Target, a Streptomycetaceae protein annotated "plasmid stabilization system": MSHTVVWEHAAAEGLKRLRARYGDAVKPFVRAVNALGSDPEPPASSKLGGTSLRRLRVGDFRATYEIDGTRIAVKILTVGATPA

Starting nanobody, numbered sequentially rather than by an antibody scheme: DVQLVESGGGLVQPGGSLRLSCAASGRLSDNYLVGWFRQAPGKEREFVVAIRIRPGTNDAVSLEGRFTISRDNAKNTVYLQINSLRPEDTAVYYCASFRPGRGIFVLNPEPYDYWGQGTLVTVSS

Modelled complex:
Amino acid sequence: MSHTVVWEHAAAEGLKRLRARYGDAVKPFVRAVNALGSDPEPPASSKLGGTSLRRLRVGDFRATYEIDGTRIAVKILTVGATPA
Amino acid sequence: DVQLVESGGGLVQPGGSLRLSCAASGRLSDNYLVGWFRQAPGKEREFVVAIRIRPGTNDAVSLEGRFTISRDNAKNTVYLQINSLRPEDTAVYYCASFRPGRGIFVLNPEPYDYWGQGTLVTVSS
Repeated sequence: MSHTVVWEHAAAEGLKRLRARYGDAVKPFVRAVNALGSDPEPPASSKLGGTSLRRLRVGDFRATYEIDGTRIAVKILTVGATPA
Repeated sequence: DVQLVESGGGLVQPGGSLRLSCAASGRLSDNYLVGWFRQAPGKEREFVVAIRIRPGTNDAVSLEGRFTISRDNAKNTVYLQINSLRPEDTAVYYCASFRPGRGIFVLNPEPYDYWGQGTLVTVSS
């Protein structure tokens, strides 16, 4: 079963910011986020307690997302050690 | 129905620049995404940059600063500027479009409905 991965406005703005600061290092992170379409709950992802949200961790990068029917809605991108 | 035609590909030296064009033969309405993808031999099609068509200022997402995207408001055409070309940029570049809905981007090729034929960019010494 495949889900469409959609990047909401805040996540797209986050990606622009992360790319500006970290350059090509964000490429593996974007690949992992897009792979959620084939594997919505990978080992690197955990549920945020008390919510419907999940967080994917790839190195220092984090993506907060929701499984919404046939869609993976990517909502917020953050950096785990130092907020940007 | 939208048809997309890419142009501007060719042979360039490392460090050079190219501007690719994506001409649409149907109206791209508000909230259409136009994206550029590329496919090197033996590899999967990968996202390069996308622009969401909006009244006034367009909104765009790129994975690398070397790639910028723009739209000519008077024309139904989207441009991809590629700077600091490297041999690894050698690929067929595709323009694609679809309407994903309000306030979102899609960086995977699968949901895109309309595709151009592709234009080859070759970077060699």

The site spans the target's strand residues T4 to W7, the helical stretch from H9 to R19, and a helical face from D24 to N34. The binder's CDR3 runs along the strand, while its CDR2 and framework meet the helices. All structures and binding effects here are computed estimates that await experimental testing.

## Design 1: L107->P

With L107->P in CDR3, predicted affinity is lower. The binder's leucine packs against target W7, whereas the proline variant has no reliable pose. Proline shortens the side chain and removes the backbone NH, and either could matter.

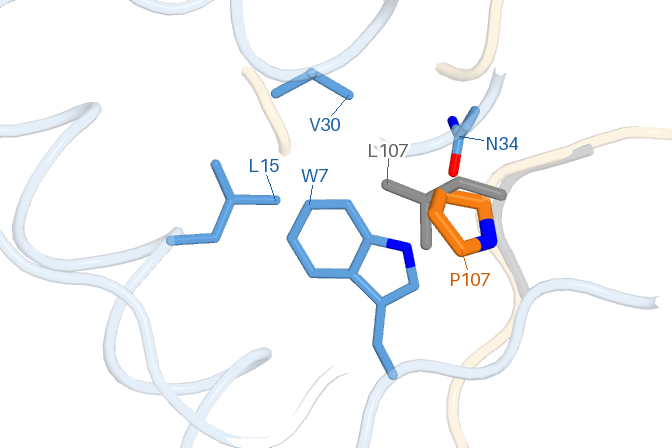
L107->P near target W7, L15, V30 and N34, with the old side chain gray, the new one orange and the target blue. Throughout, dashed lines are the polar contacts of just the one model drawn; the text goes by what most predictions agree on, which may be fewer bonds.

## Design 2: F105->M

The CDR3 mutation F105->M comes out far behind in the prediction. F105 pairs its backbone with target W7 and rests against A12. Methionine yields no dependable placement, perhaps because a flexible chain replaces a flat ring poorly.

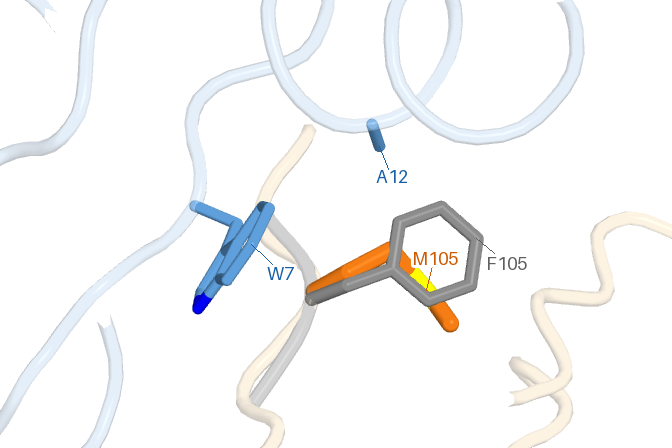
F105->M beside target W7 and A12.

## Design 3: L107->I

L107->I underperforms badly in silico, and the complex cannot be placed with confidence. Isoleucine matches leucine in size and hydrophobicity but branches nearer the backbone, so the fit against target W7 seems sensitive to shape.

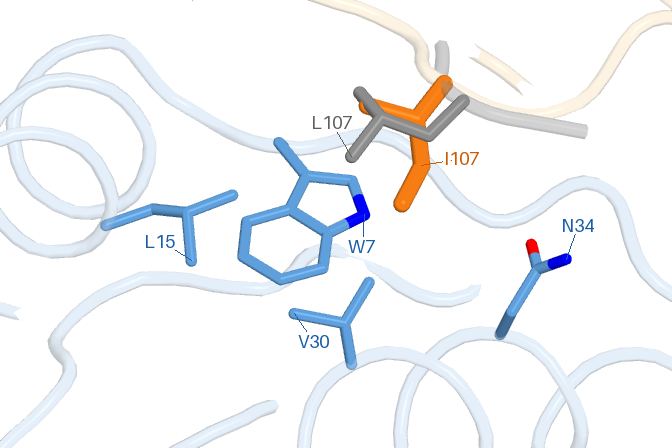
L107->I with target W7, L15, V30 and N34.

## Design 4: L107->Y

Predicted affinity is much lower for L107->Y. Leucine's packing on target W7 gives way to an uncertain pose. The bulkier, partly polar tyrosine may not fit the same space.

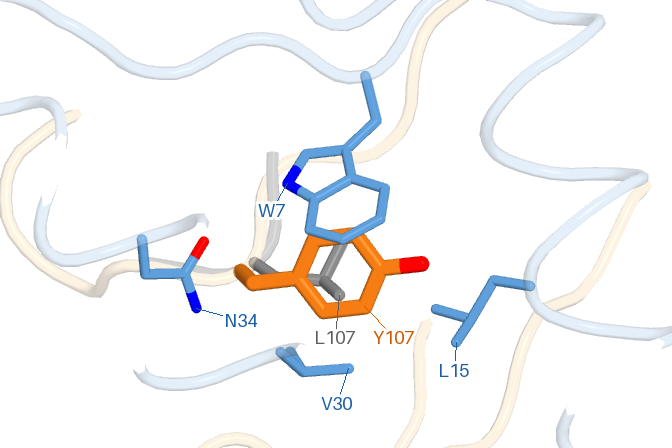
L107->Y, overlaid on the earlier design's pose, with target W7, L15, V30 and N34.

## Design 5: F105->I

F105->I falls far behind the incumbent in the prediction. No trustworthy pose replaces phenylalanine's contacts with target W7 and A12. Isoleucine generally suits strands, which suggests that the missing ring matters more than strand preference.

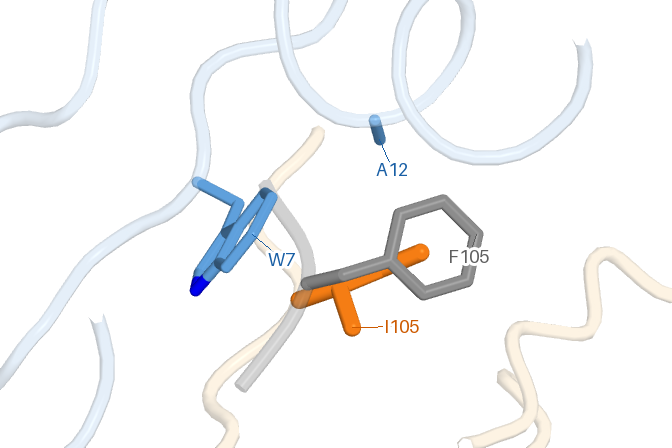
F105->I next to target W7 and A12.

## Design 6: P111->Y

Later in CDR3, P111->Y strongly underperforms in silico. The proline lies against target T4, and the tyrosine variant finds no convincing pose. Lost loop rigidity or added bulk could be responsible.

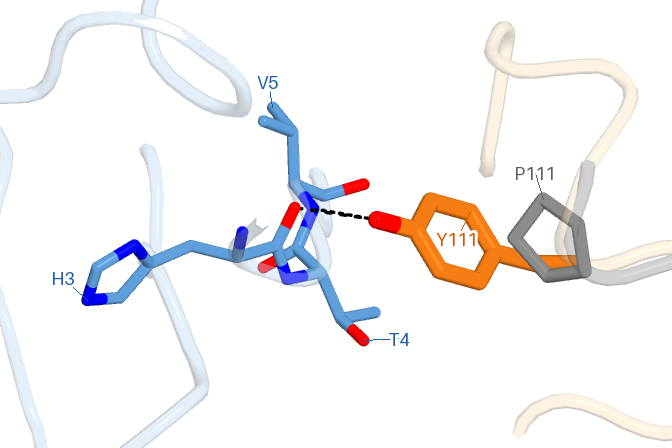
P111->Y near target H3, T4 and V5.

## Design 7: F105->L

For F105->L, predicted affinity is lower. The pose is again uncertain, so the contacts with target W7 and A12 cannot be followed. Hydrophobicity alone appears insufficient to replace the ring.

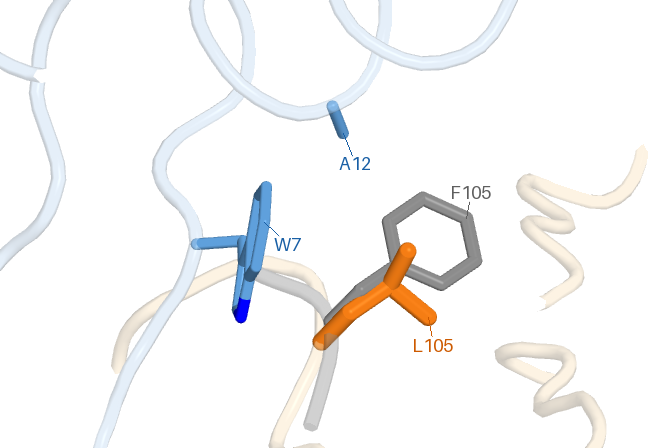
F105->L alongside target W7 and A12.

## Design 8: G103->V

G103->V, in CDR3, comes out behind in the prediction. The glycine makes a backbone-to-backbone hydrogen bond with target H9, while valine gives no reliable pose. A branched side chain may strain the local backbone.

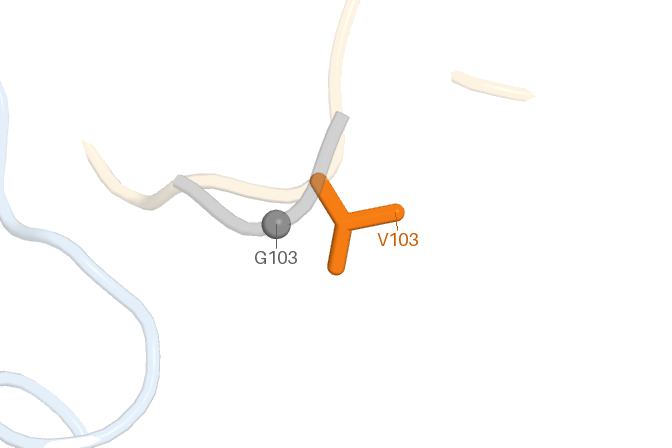
G103->V, with no target residue close enough to be drawn.

## Design 9: D59->E

In CDR2, D59->E leaves predicted affinity about unchanged. The aspartate forms a salt bridge with target K16 but also sits near the like-charged E13. Glutamate keeps no consistent target contact, so losing the attraction and the repulsion may roughly cancel. The starting design remains the incumbent.

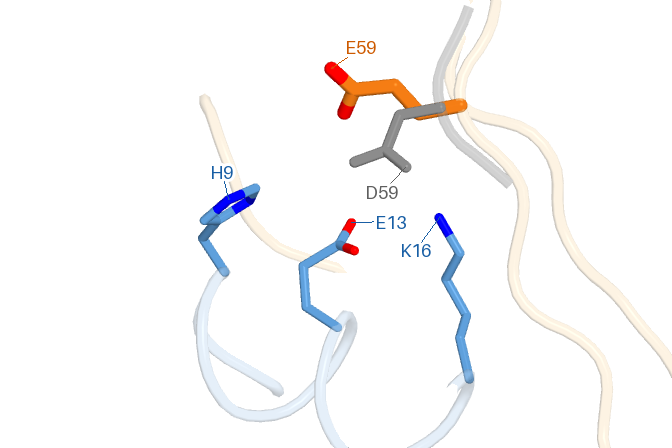
D59->E with target H9, E13 and K16.

## Design 10: N108->T

With the CDR3 mutation N108->T, predicted affinity is much higher. Both side chains pack against target N34, and the new contacts appear elsewhere. The backbone of binder L107 now hydrogen bonds to N34, and framework L63 packs against target K27. Replacing asparagine may let the loop settle better against the helix. This design becomes the incumbent.

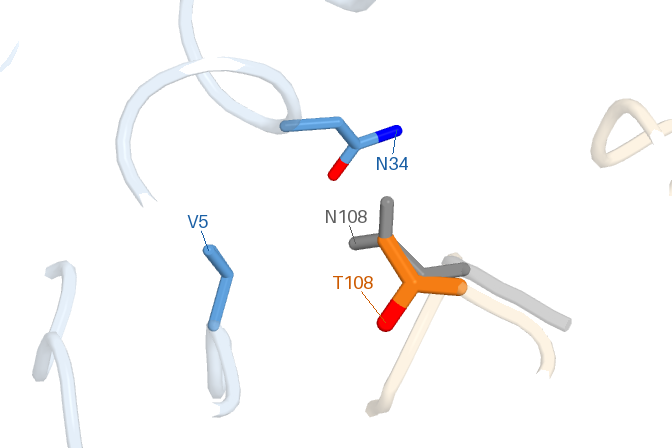
N108->T beside target V5 and N34.

## Design 11: F105->W

F105->W outperforms the incumbent in silico. Tryptophan keeps the backbone pairing with target W7 and the packing on A12. The partners are the same, so it is only an inference that the broader ring covers this surface better. W105 is carried forward with T108.

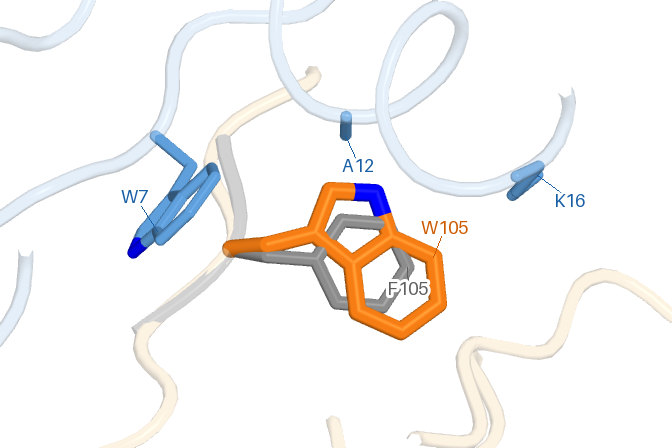
F105->W with target W7, A12 and K16.

## Design 12: G103->D

G103->D comes out level in the prediction. Glycine's backbone pairing with target H9 is replaced by a different hydrogen bond and packing on that histidine, while binder I104 loses contact with target E8. The gain and loss may balance, and the incumbent keeps glycine.

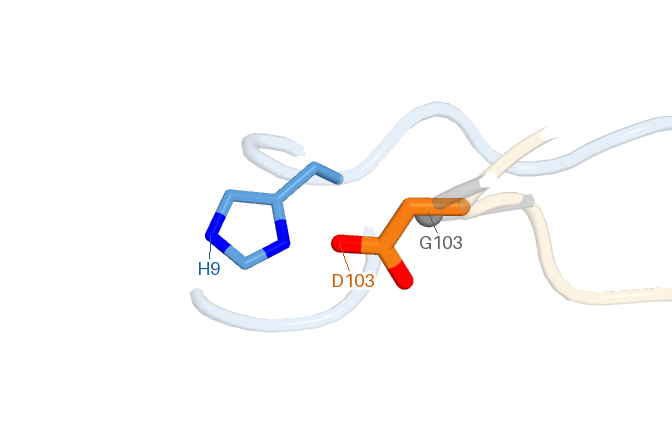
G103->D next to target H9.

## Design 13: P111->R

Predicted affinity is far lower with P111->R. In the incumbent, proline only grazes target T4. Arginine packs against it, but binder E64 and I104 lose their packing on target D24 and E8, respectively. As with tyrosine, this suggests that proline's value lies in shaping the loop.

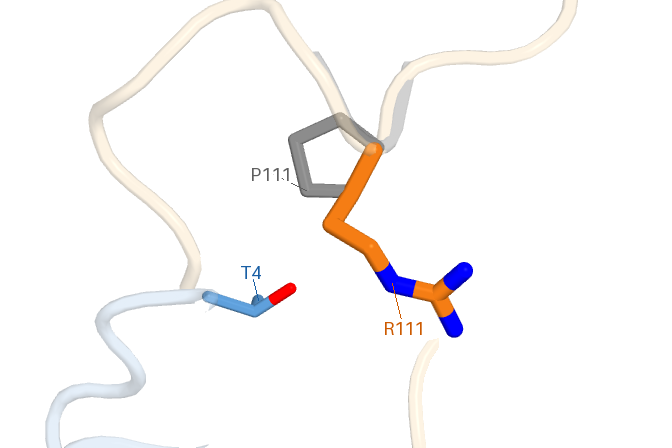
P111->R beside target T4.

## Design 14: W105->V

W105->V underperforms by a wide margin in silico. Valine retains the contacts with target W7 and A12, and binder P111 now packs on T4. However, framework V61 and E64 lose their packing on target K16 and D24, respectively. A small side chain may change how the binder sits on the helices.

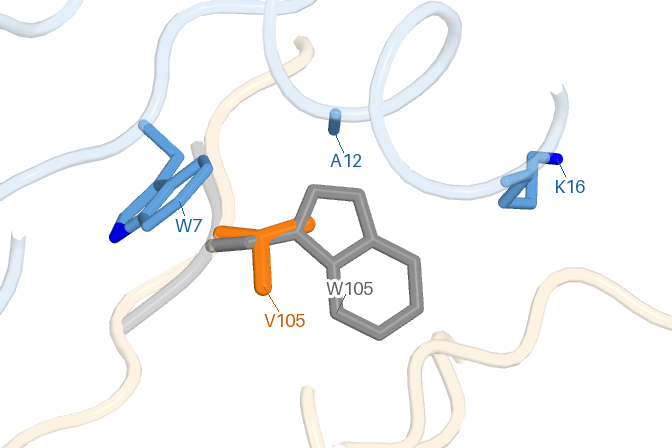
W105->V with target W7, A12 and K16.

## Design 15: W105->Y

W105->Y comes out behind in the prediction. Tyrosine also pairs with target W7 and packs on A12. In the framework, though, E46 loses its salt bridge to target R31, and E64 stops packing on target D24 and K27. The smaller ring, with its polar hydroxyl, may support the overall fit less well.

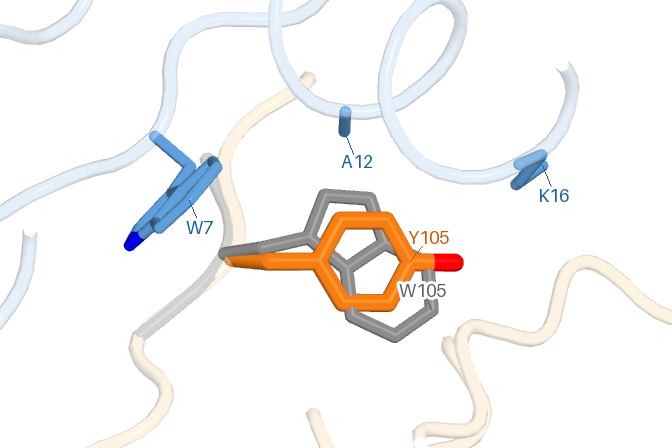
W105->Y near target W7, A12 and K16.

## Design 16: T108->Y

Predicted affinity is essentially unchanged by T108->Y. Tyrosine keeps the packing on target N34 and reaches V5, packing against it and hydrogen bonding to its backbone. Meanwhile, binder V61, E64 and I104 lose their packing on target K16, D24 and E8, respectively, which may offset the gain. The incumbent keeps threonine.

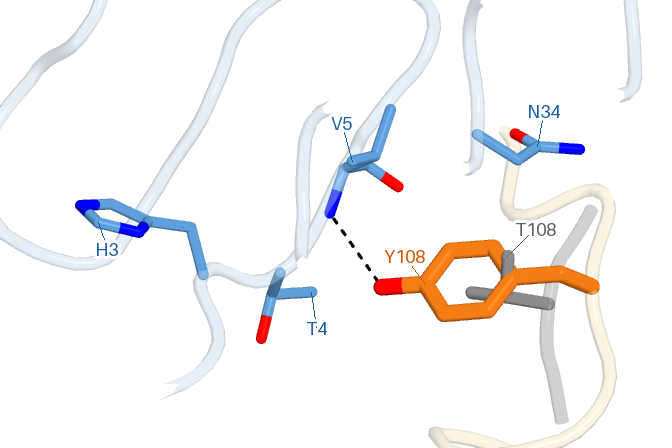
T108->Y with target H3, T4, V5 and N34.

## Design 17: L107->K

L107->K lands far behind in the prediction. Leucine packs on target W7 and bonds through its backbone to N34, whereas lysine leaves the pose unresolved. A charge is probably costly against this hydrophobic patch.

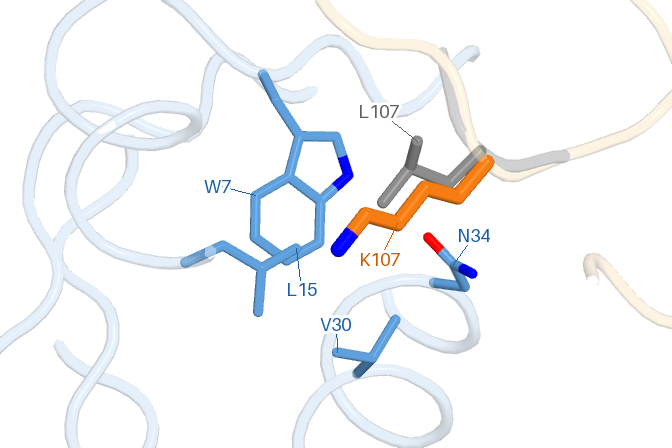
L107->K, superimposed on the earlier design's pose, with target W7, L15, V30 and N34.

## Overall result

The best design is design 11, which combines N108->T and F105->W. Its predicted affinity is much higher than that of the start, and its interface is modelled with confidence.

Final sequence: DVQLVESGGGLVQPGGSLRLSCAASGRLSDNYLVGWFRQAPGKEREFVVAIRIRPGTNDAVSLEGRFTISRDNAKNTVYLQINSLRPEDTAVYYCASFRPGRGIWVLTPEPYDYWGQGTLVTVSS

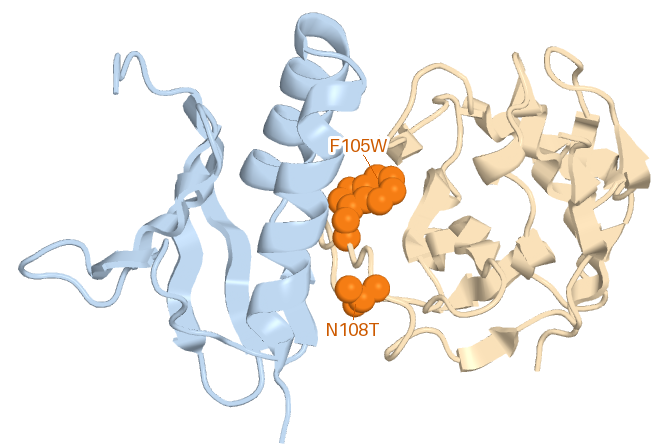
The whole final complex, with the target pale blue, the binder pale orange and the side chains that differ from the start as orange spheres.

## What the target wants

The predictions favor a CDR3 that pairs its backbone with target W7 and H9 and packs on V6 through I104 and V106. Binder position 105, against target A12, does best with a large aromatic side chain. Tryptophan beats phenylalanine and tyrosine, while the non-aromatic replacements all fall behind. Position 107, against target W7, prefers leucine to everything tried, even isoleucine. At 108, beside target N34, threonine is far better than asparagine, and tyrosine does about as well as threonine.

The models also favor keeping P111 over tyrosine or arginine. Position 103 accepts glycine or aspartate but disfavors valine, and position 59 takes either acidic residue. In the framework, V61 packs on target L15 and K16, L63 packs on V30, and E46 and E64 form salt bridges with R31 and K27, though none of these binder residues was varied. Avoid judging a mutation by its own contacts alone, since a local gain in these models often comes with losses elsewhere in the interface.